Researcher: The target is a phasin domain-containing protein from Legionella.

Target sequence: MNQPFEKLNEIAKKLQAPFQEIAELNVRTLQAVNYLKPEELTTIRKPEELWEKQINLAVENGHNALNYMQKTYEIIEKAMLSLMQETRKNNPLH

Starting binder: PPPRLSPEKRREAEGAVRDYLSLAVPEFSPEEIEDWVERIVDWADEEGIGEEAAAVFRFNGPLLAAALAAAAQ

The two are predicted to dock like this:
Amino acid sequence: MNQPFEKLNEIAKKLQAPFQEIAELNVRTLQAVNYLKPEELTTIRKPEELWEKQINLAVENGHNALNYMQKTYEIIEKAMLSLMQETRKNNPLH
Amino acid sequence: PPPRLSPEKRREAEGAVRDYLSLAVPEFSPEEIEDWVERIVDWADEEGIGEEAAAVFRFNGPLLAAALAAAAQ
């Protein structure tokens, strides 16, 4: 009885690290979202001024979204490589 | 010449801009928001970028909402 619970706990611990890293990345990504403040918007007189600001924000936030995707992939890849290295410890011929 | 917005696409563009401005400048009256919606969509449509403008406002709007929610915490 104790062995099945210990194995489940070990598996759960190995799965928690990438989840925790992604959760922290989510918070940092949301805090980095760029947007115009209300005082900046009330000074705009022409539609093309608002458009220029909007396209710049879209580019910067788009770069942040792509960076988020790459970092999420790296977190998952690191976890998978670490698991693979753990299984190789018992095969010393390589 | 670049294609003009269909009535359906125009309504979608107006909705995207309205949603954005309502979040971004809650101090604007409903009349001022609608005036800006018309100005922005008219300008974008005349420039031949009406669908692109709608897409950009639709992209930025939810990000603004998420940023405001995060700042309130």
């Amino acid at each position: 009885m104790n062995q099945p619970f210990e194995k489940l706990n070990e598996i759960a611990k190995k799965l928690q690290a990438p989840f925790q890293e992604i959760a922290e990345l989510n918070v940092r990504t949301l805090q980095a979202v760029n947007y115009l403040k209300p005082e900046e918007l009330t000074t705009i007189r022409k539609p093309e001024e608002l458009w220029e600001k909007q396209i710049n924000l879209a580019v910067e936030n788009g770069h942040n979204a792509l960076n988020y995707m790459q970092k999420t992939y790296e977190i998952i890849e690191k976890a998978m490589l670490s698991l693979m290295q753990e299984t190789r410890k018992n095969n010393p011929l390589h | 010449p670049p294609p003009r917005l269909s009535p359906e696409k125009r309504r979608e563009a107006e909705g995207a801009v309205r949603d954005y401005l309502s979040l971004a400048v809650p101090e604007f009256s409903p009349e001022e928001i609608e005036d800006w919606v018309e100005r922005i969509v008219d300008w974008a449509d005349e420039e031949g970028i009406g669908e692109e403008a709608a897409a950009v406002f639709r992209f930025n709007g939810p990000l603004l909402a998420a940023a405001l929610a995060a700042a309130a915490q």

Modeller: All structures and binding outcomes here are computed, not measured.

Researcher: The first round is F59Y+L64R, in the binder's third helix. F59 touches target A58, N61 and G62, while L64 touches target Y35. Is this variant predicted to bind worse than the starting design, our reference?

Modeller: Yes, worse, and it cannot be placed reliably on the target. Both mutations add polarity at hydrophobic side chains, which may be costly, but their effects are inseparable.

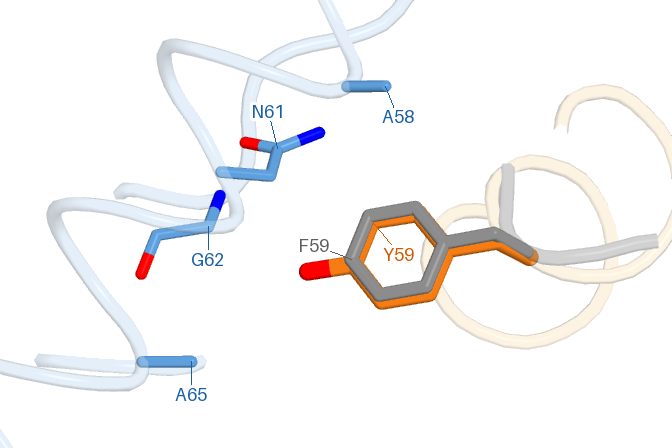
F59Y near target A58, N61, G62 and A65, with the old side chain gray, the new orange and the target blue. Dashes in these pictures mark polar contacts in a single prediction; the discussion ignores those that don't recur across predictions.

Researcher: Next is W43Y, in helix 2, where the tryptophan lies against target P47, E48 and W51. True or false: predicted binding is weaker than the reference's.

Modeller: True, and the binding geometry becomes uncertain. Tyrosine offers a smaller ring, which may cover that patch less well in this particular design.

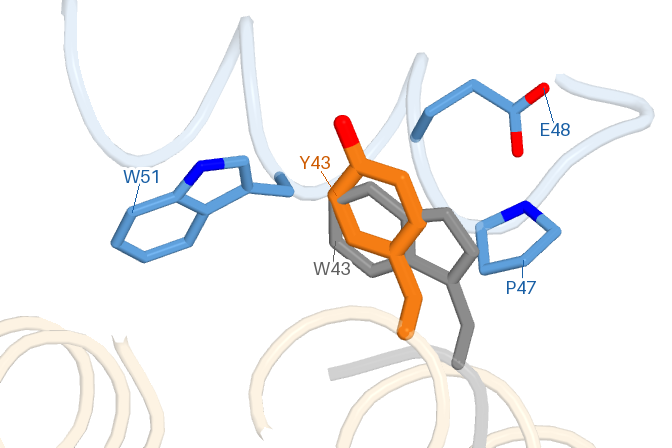
W43Y beside target P47, E48 and W51.

Researcher: W36Y+W43K replaces that tryptophan and its helix 2 neighbour W36, which rests on target I44 through P47. Predicted improvement or regression?

Modeller: A regression, with no dependable placement. Losing both large rings plausibly removes too much packing surface, though either change could be responsible.

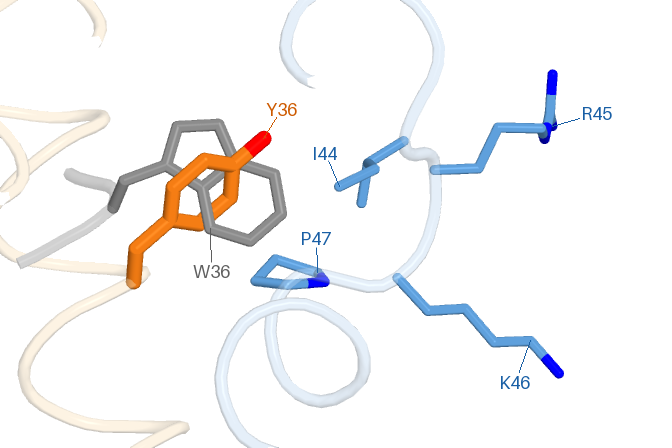
W36Y beside target I44, R45, K46 and P47.

Researcher: A67, late in helix 3, meets target V33 and Y35. Is predicted binding up, down or flat after A67E?

Modeller: Down, and the arrangement is unresolved. A larger, charged side chain probably fits poorly against these greasy loop residues.

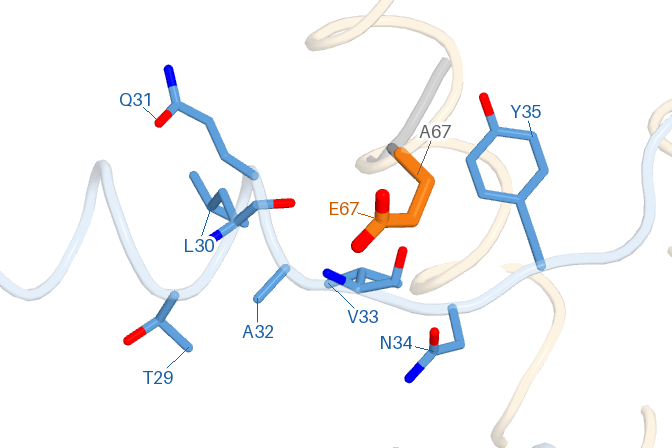
A67E overlaid on the reference pose, near target T29 through Y35.

Researcher: In helix 1, A24 grazes target P38 and L41; in helix 3, E52 grazes target W51. After A24I+E52A, how well should it bind?

Modeller: Probably less well than the reference, with no trustworthy pose. Such faint original contacts don't explain the decline.

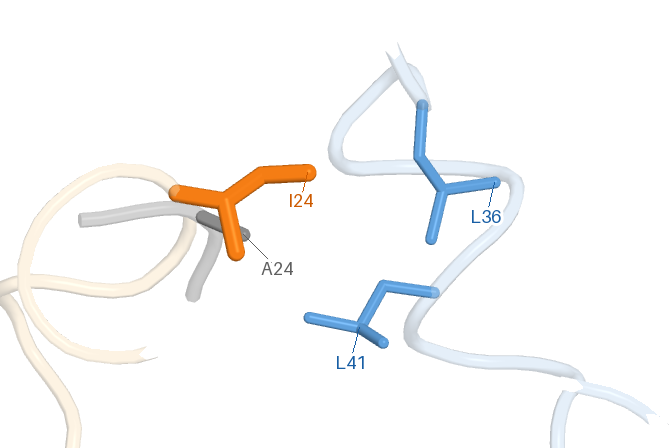
A24I near target L36 and L41.

Researcher: I49R+F59R changes helix 3, where I49 leans on target W51 and F59 on target A58, N61 and G62. Is predicted binding worse?

Modeller: Yes, and no clear complex emerges. Charged arginines may substitute poorly for hydrophobic packing, although neither is tested alone.

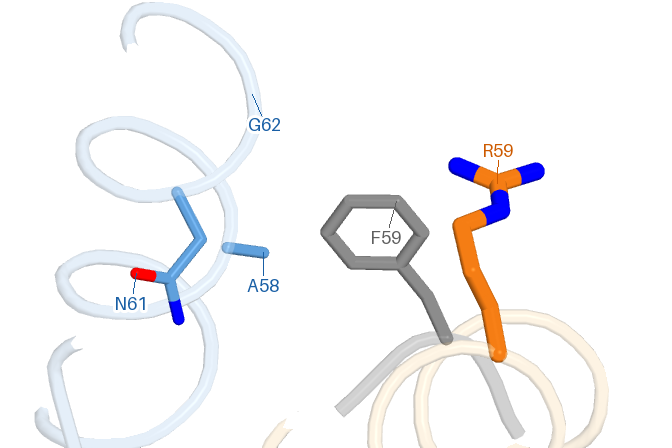
F59R overlaid on the reference pose, near target A58, N61 and G62.

Researcher: A24S+L64V alters the light contact with target P38 and L41 and the packing on target Y35. True or false: it is expected to bind less tightly.

Modeller: False; predicted binding is roughly equal, and the reference stays. Binder S24 still brushes the same residues, and V64 only skims target Y35. Both positions seem to tolerate these modest substitutions.

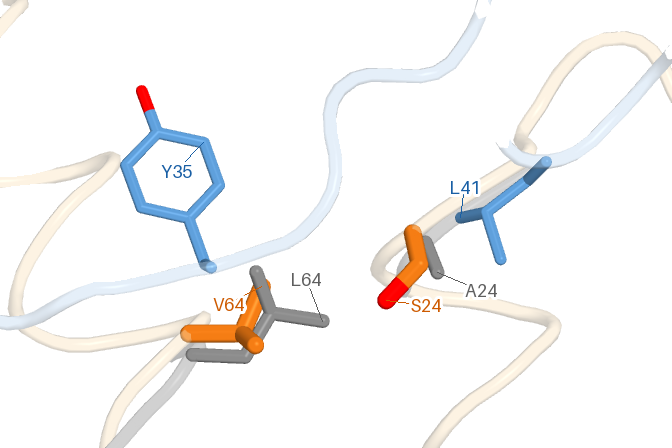
A24S and L64V with target L41 and Y35.

Researcher: A53, in helix 3, sits against target W51. Is A53L a predicted improvement or regression?

Modeller: A large improvement, making this the reference. Leucine keeps that contact and probably fills space beside the indole ring that alanine leaves empty. Elsewhere, binder Y20 gains a hydrogen bond to the target's L36 backbone, binder N60 reaches target L57, and binder W36 trades target P47 for L50.

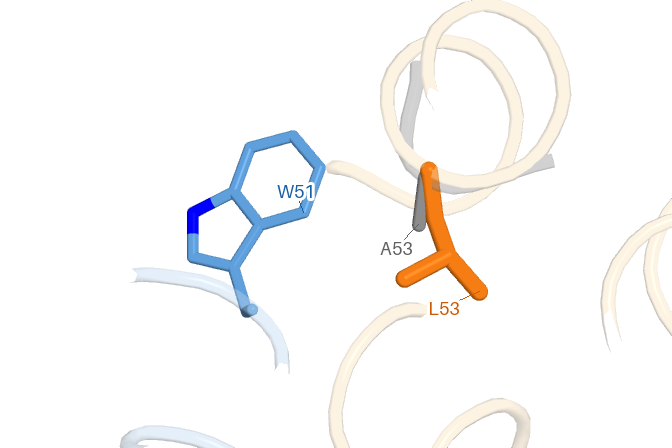
A53L against target W51.

Researcher: On that background comes W43N+F57S. W43 covers target P47, E48 and W51; F57, in helix 3, meets target L50 and Q54. Predicted binding: up, down or flat?

Modeller: Sharply down, without a credible pose. Swapping both aromatics for small polar residues likely strips away central hydrophobic packing.

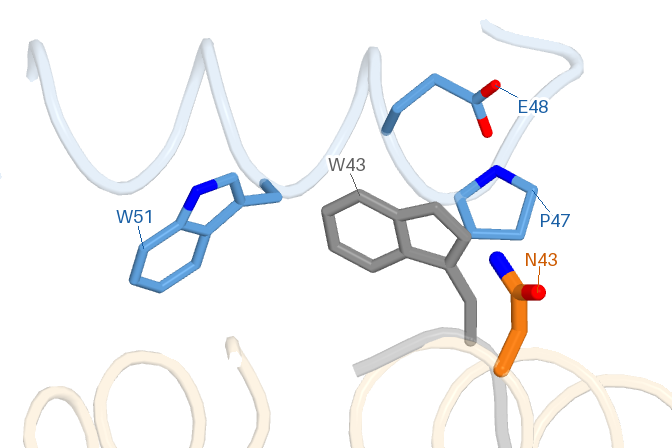
W43N overlaid on the reference pose, near target P47, E48 and W51.

Researcher: I40, in helix 2, contacts target P47 and L50, and L64 contacts target Y35. How well should I40V+L64V bind?

Modeller: Probably less well than the reference. Binder V64 retains target Y35, but V40 keeps only target P47. Since L64V appeared tolerable earlier, the shortening at 40 is the likelier cause, though it isn't isolated.

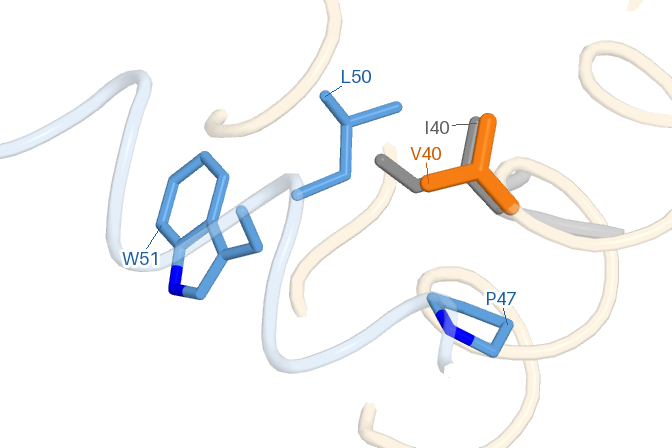
I40V near target P47, L50 and W51.

Researcher: L63, in helix 3, packs against target N61. Is L63S predicted to be worse?

Modeller: Yes, far worse, and its position on the target is uncertain. Serine can hydrogen-bond, but what this spot apparently needs is leucine's nonpolar bulk.

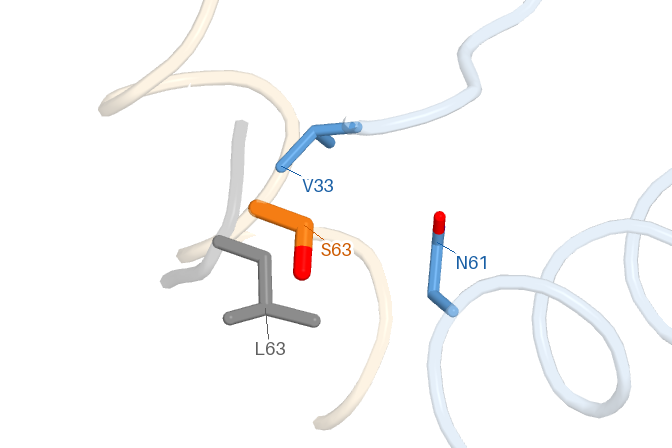
L63S near target V33 and N61.

Researcher: I40L+I49G changes the residue on target P47 and L50 and the one on target W51. True or false: predicted binding weakens.

Modeller: True. Binder L40 preserves both partners, while G49 has no lasting target contact. Glycine may uncover the target's tryptophan and loosen the binder's helix, but leucine's different shape could also contribute.

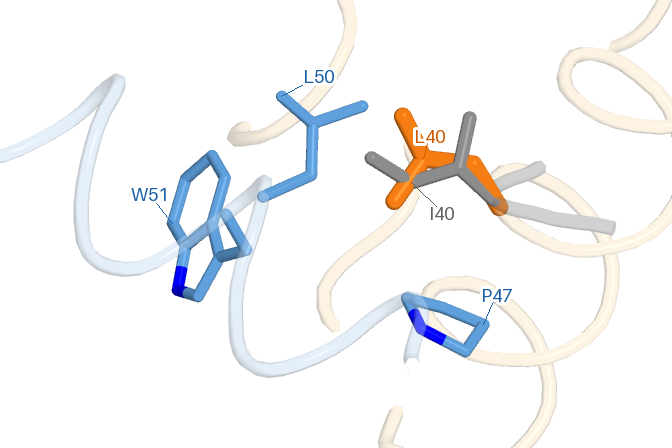
I40L near target P47, L50 and W51.

Researcher: Now W43Y+P62A. W43 faces target P47, E48 and W51, while P62, in helix 3, has no persistent target contact. Predicted improvement or regression?

Modeller: A large improvement, and it becomes the reference. Y43 keeps the same partners, and A62 stays off the target. Binder F28 picks up target P38 and T42, and binder I40 adds target W51, while binder A70 loses its packing on target L30. Replacing proline may regularise helix 3. However, W43Y alone scored worse before A53L was present, so context seems to matter and neither mutation can take the credit.

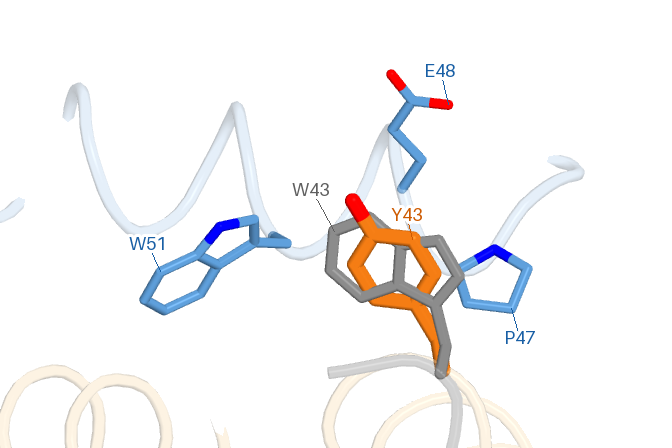
W43Y with target P47, E48 and W51.

Researcher: L53 rests on target W51, and A70, late in helix 3, just brushes target L30. Is predicted binding up, down or flat after L53A+A70V?

Modeller: Far down. Binder A53 still touches target W51, and V70 now packs against target L30. Among other shifts, binder Y20 exchanges its hydrogen bond to the target's L36 backbone for one to Q54, and binder V25 leaves target P38. This fits leucine mattering at 53, though valine may share the blame.

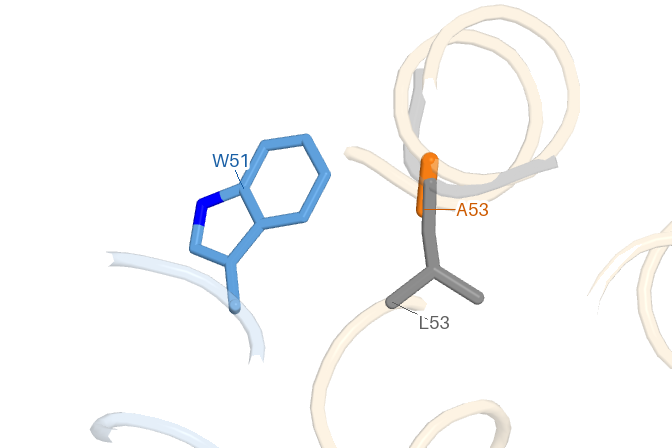
L53A beside target W51.

Researcher: In this reference, A67 nestles against target L30 and V33. How well should A67V bind?

Modeller: Probably much less well. Valine keeps both partners, but the distant binder F28 loses target P38 and T42. Extra bulk may tilt the binder; together with glutamate's result, this suggests little room at 67.

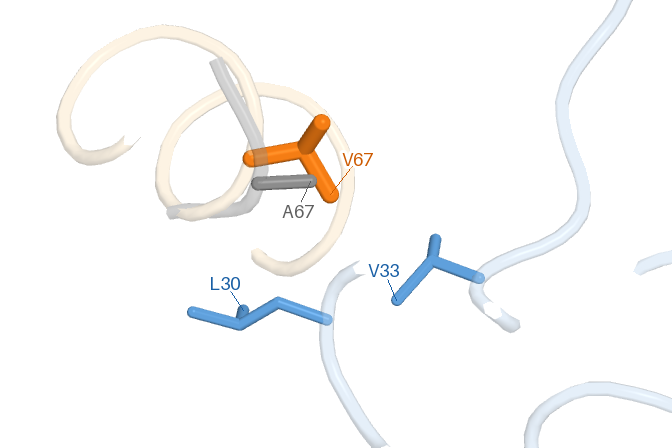
A67V against target L30 and V33.

Researcher: V56, in helix 3, touches target W51 and Q54. Is V56K predicted to bind worse?

Modeller: Yes, much worse, with no reliable placement. Lysine would probably bury a long, charged side chain where compact valine fits.

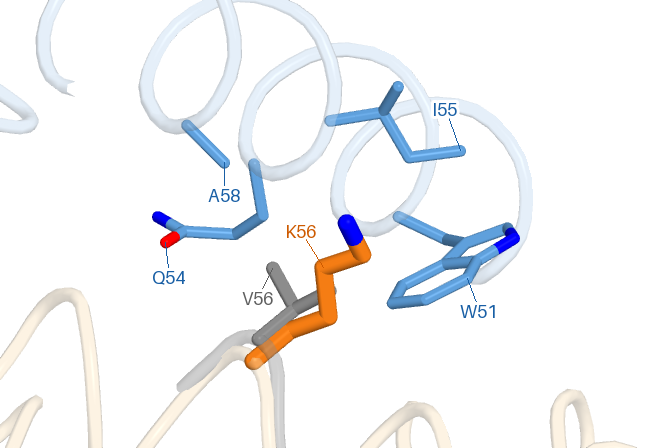
V56K overlaid on the reference pose, near target W51, Q54, I55 and A58.

Researcher: Consider F59W+N60R. F59 covers target A58, N61 and G62. N60 hydrogen-bonds to target N61 and to Q54's side chain and backbone, and packs against target L57 and A58. True or false: predicted binding weakens.

Modeller: True, greatly, and the pose is indeterminate. Arginine probably cannot reproduce asparagine's short-range bonds, and tryptophan may crowd the target's helix; either could dominate.

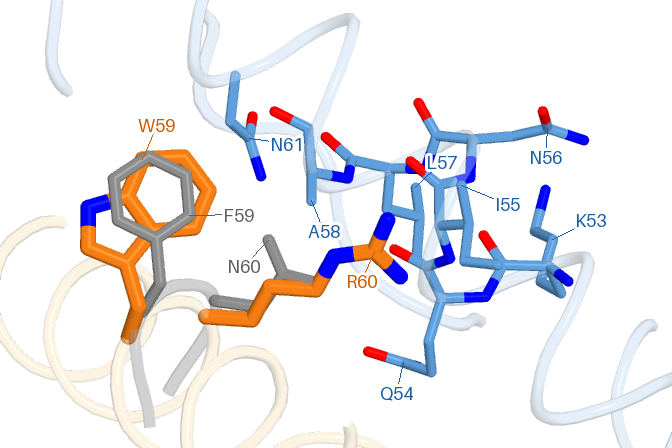
N60R and F59W overlaid on the reference pose, near target K53 through A58 and N61.

Researcher: Which design is best overall?

Modeller: The one carrying W43Y+A53L+P62A, with a confidently modelled interface and far better predicted binding than the start.

Final sequence: PPPRLSPEKRREAEGAVRDYLSLAVPEFSPEEIEDWVERIVDYADEEGIGEELAAVFRFNGALLAAALAAAAQ

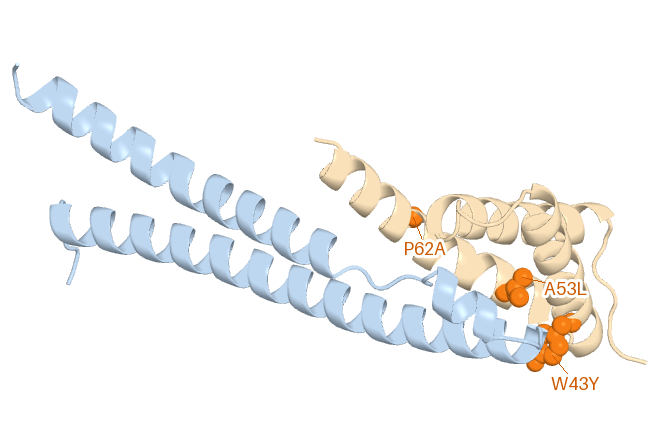
The final complex, with the target pale blue, the binder pale orange and side chains differing from the start as orange spheres.

Researcher: What does this target want from a binder?

Modeller: The predictions favor hydrophobic cover around target P47, L50 and W51, supplied by binder I40, I49, L53, V56 and F57, with aromatics at 36 and 43. Leucine at 53 is the clearest single gain. Tyrosine at 43 is favored only in the design with L53 and A62.

Further along, the modelled interface uses binder N60 for hydrogen bonds to target Q54 and N61, flanked by nonpolar F59 and L63, with a small alanine at 67 against target L30 and V33. Binder Y20, V25 and F28, never varied, hold the target's L36 to T42 stretch.

The predictions argue against charge at packing positions such as 56 and 67, shrinking L63 to serine, enlarging A67, and probably trimming the side chains around target W51.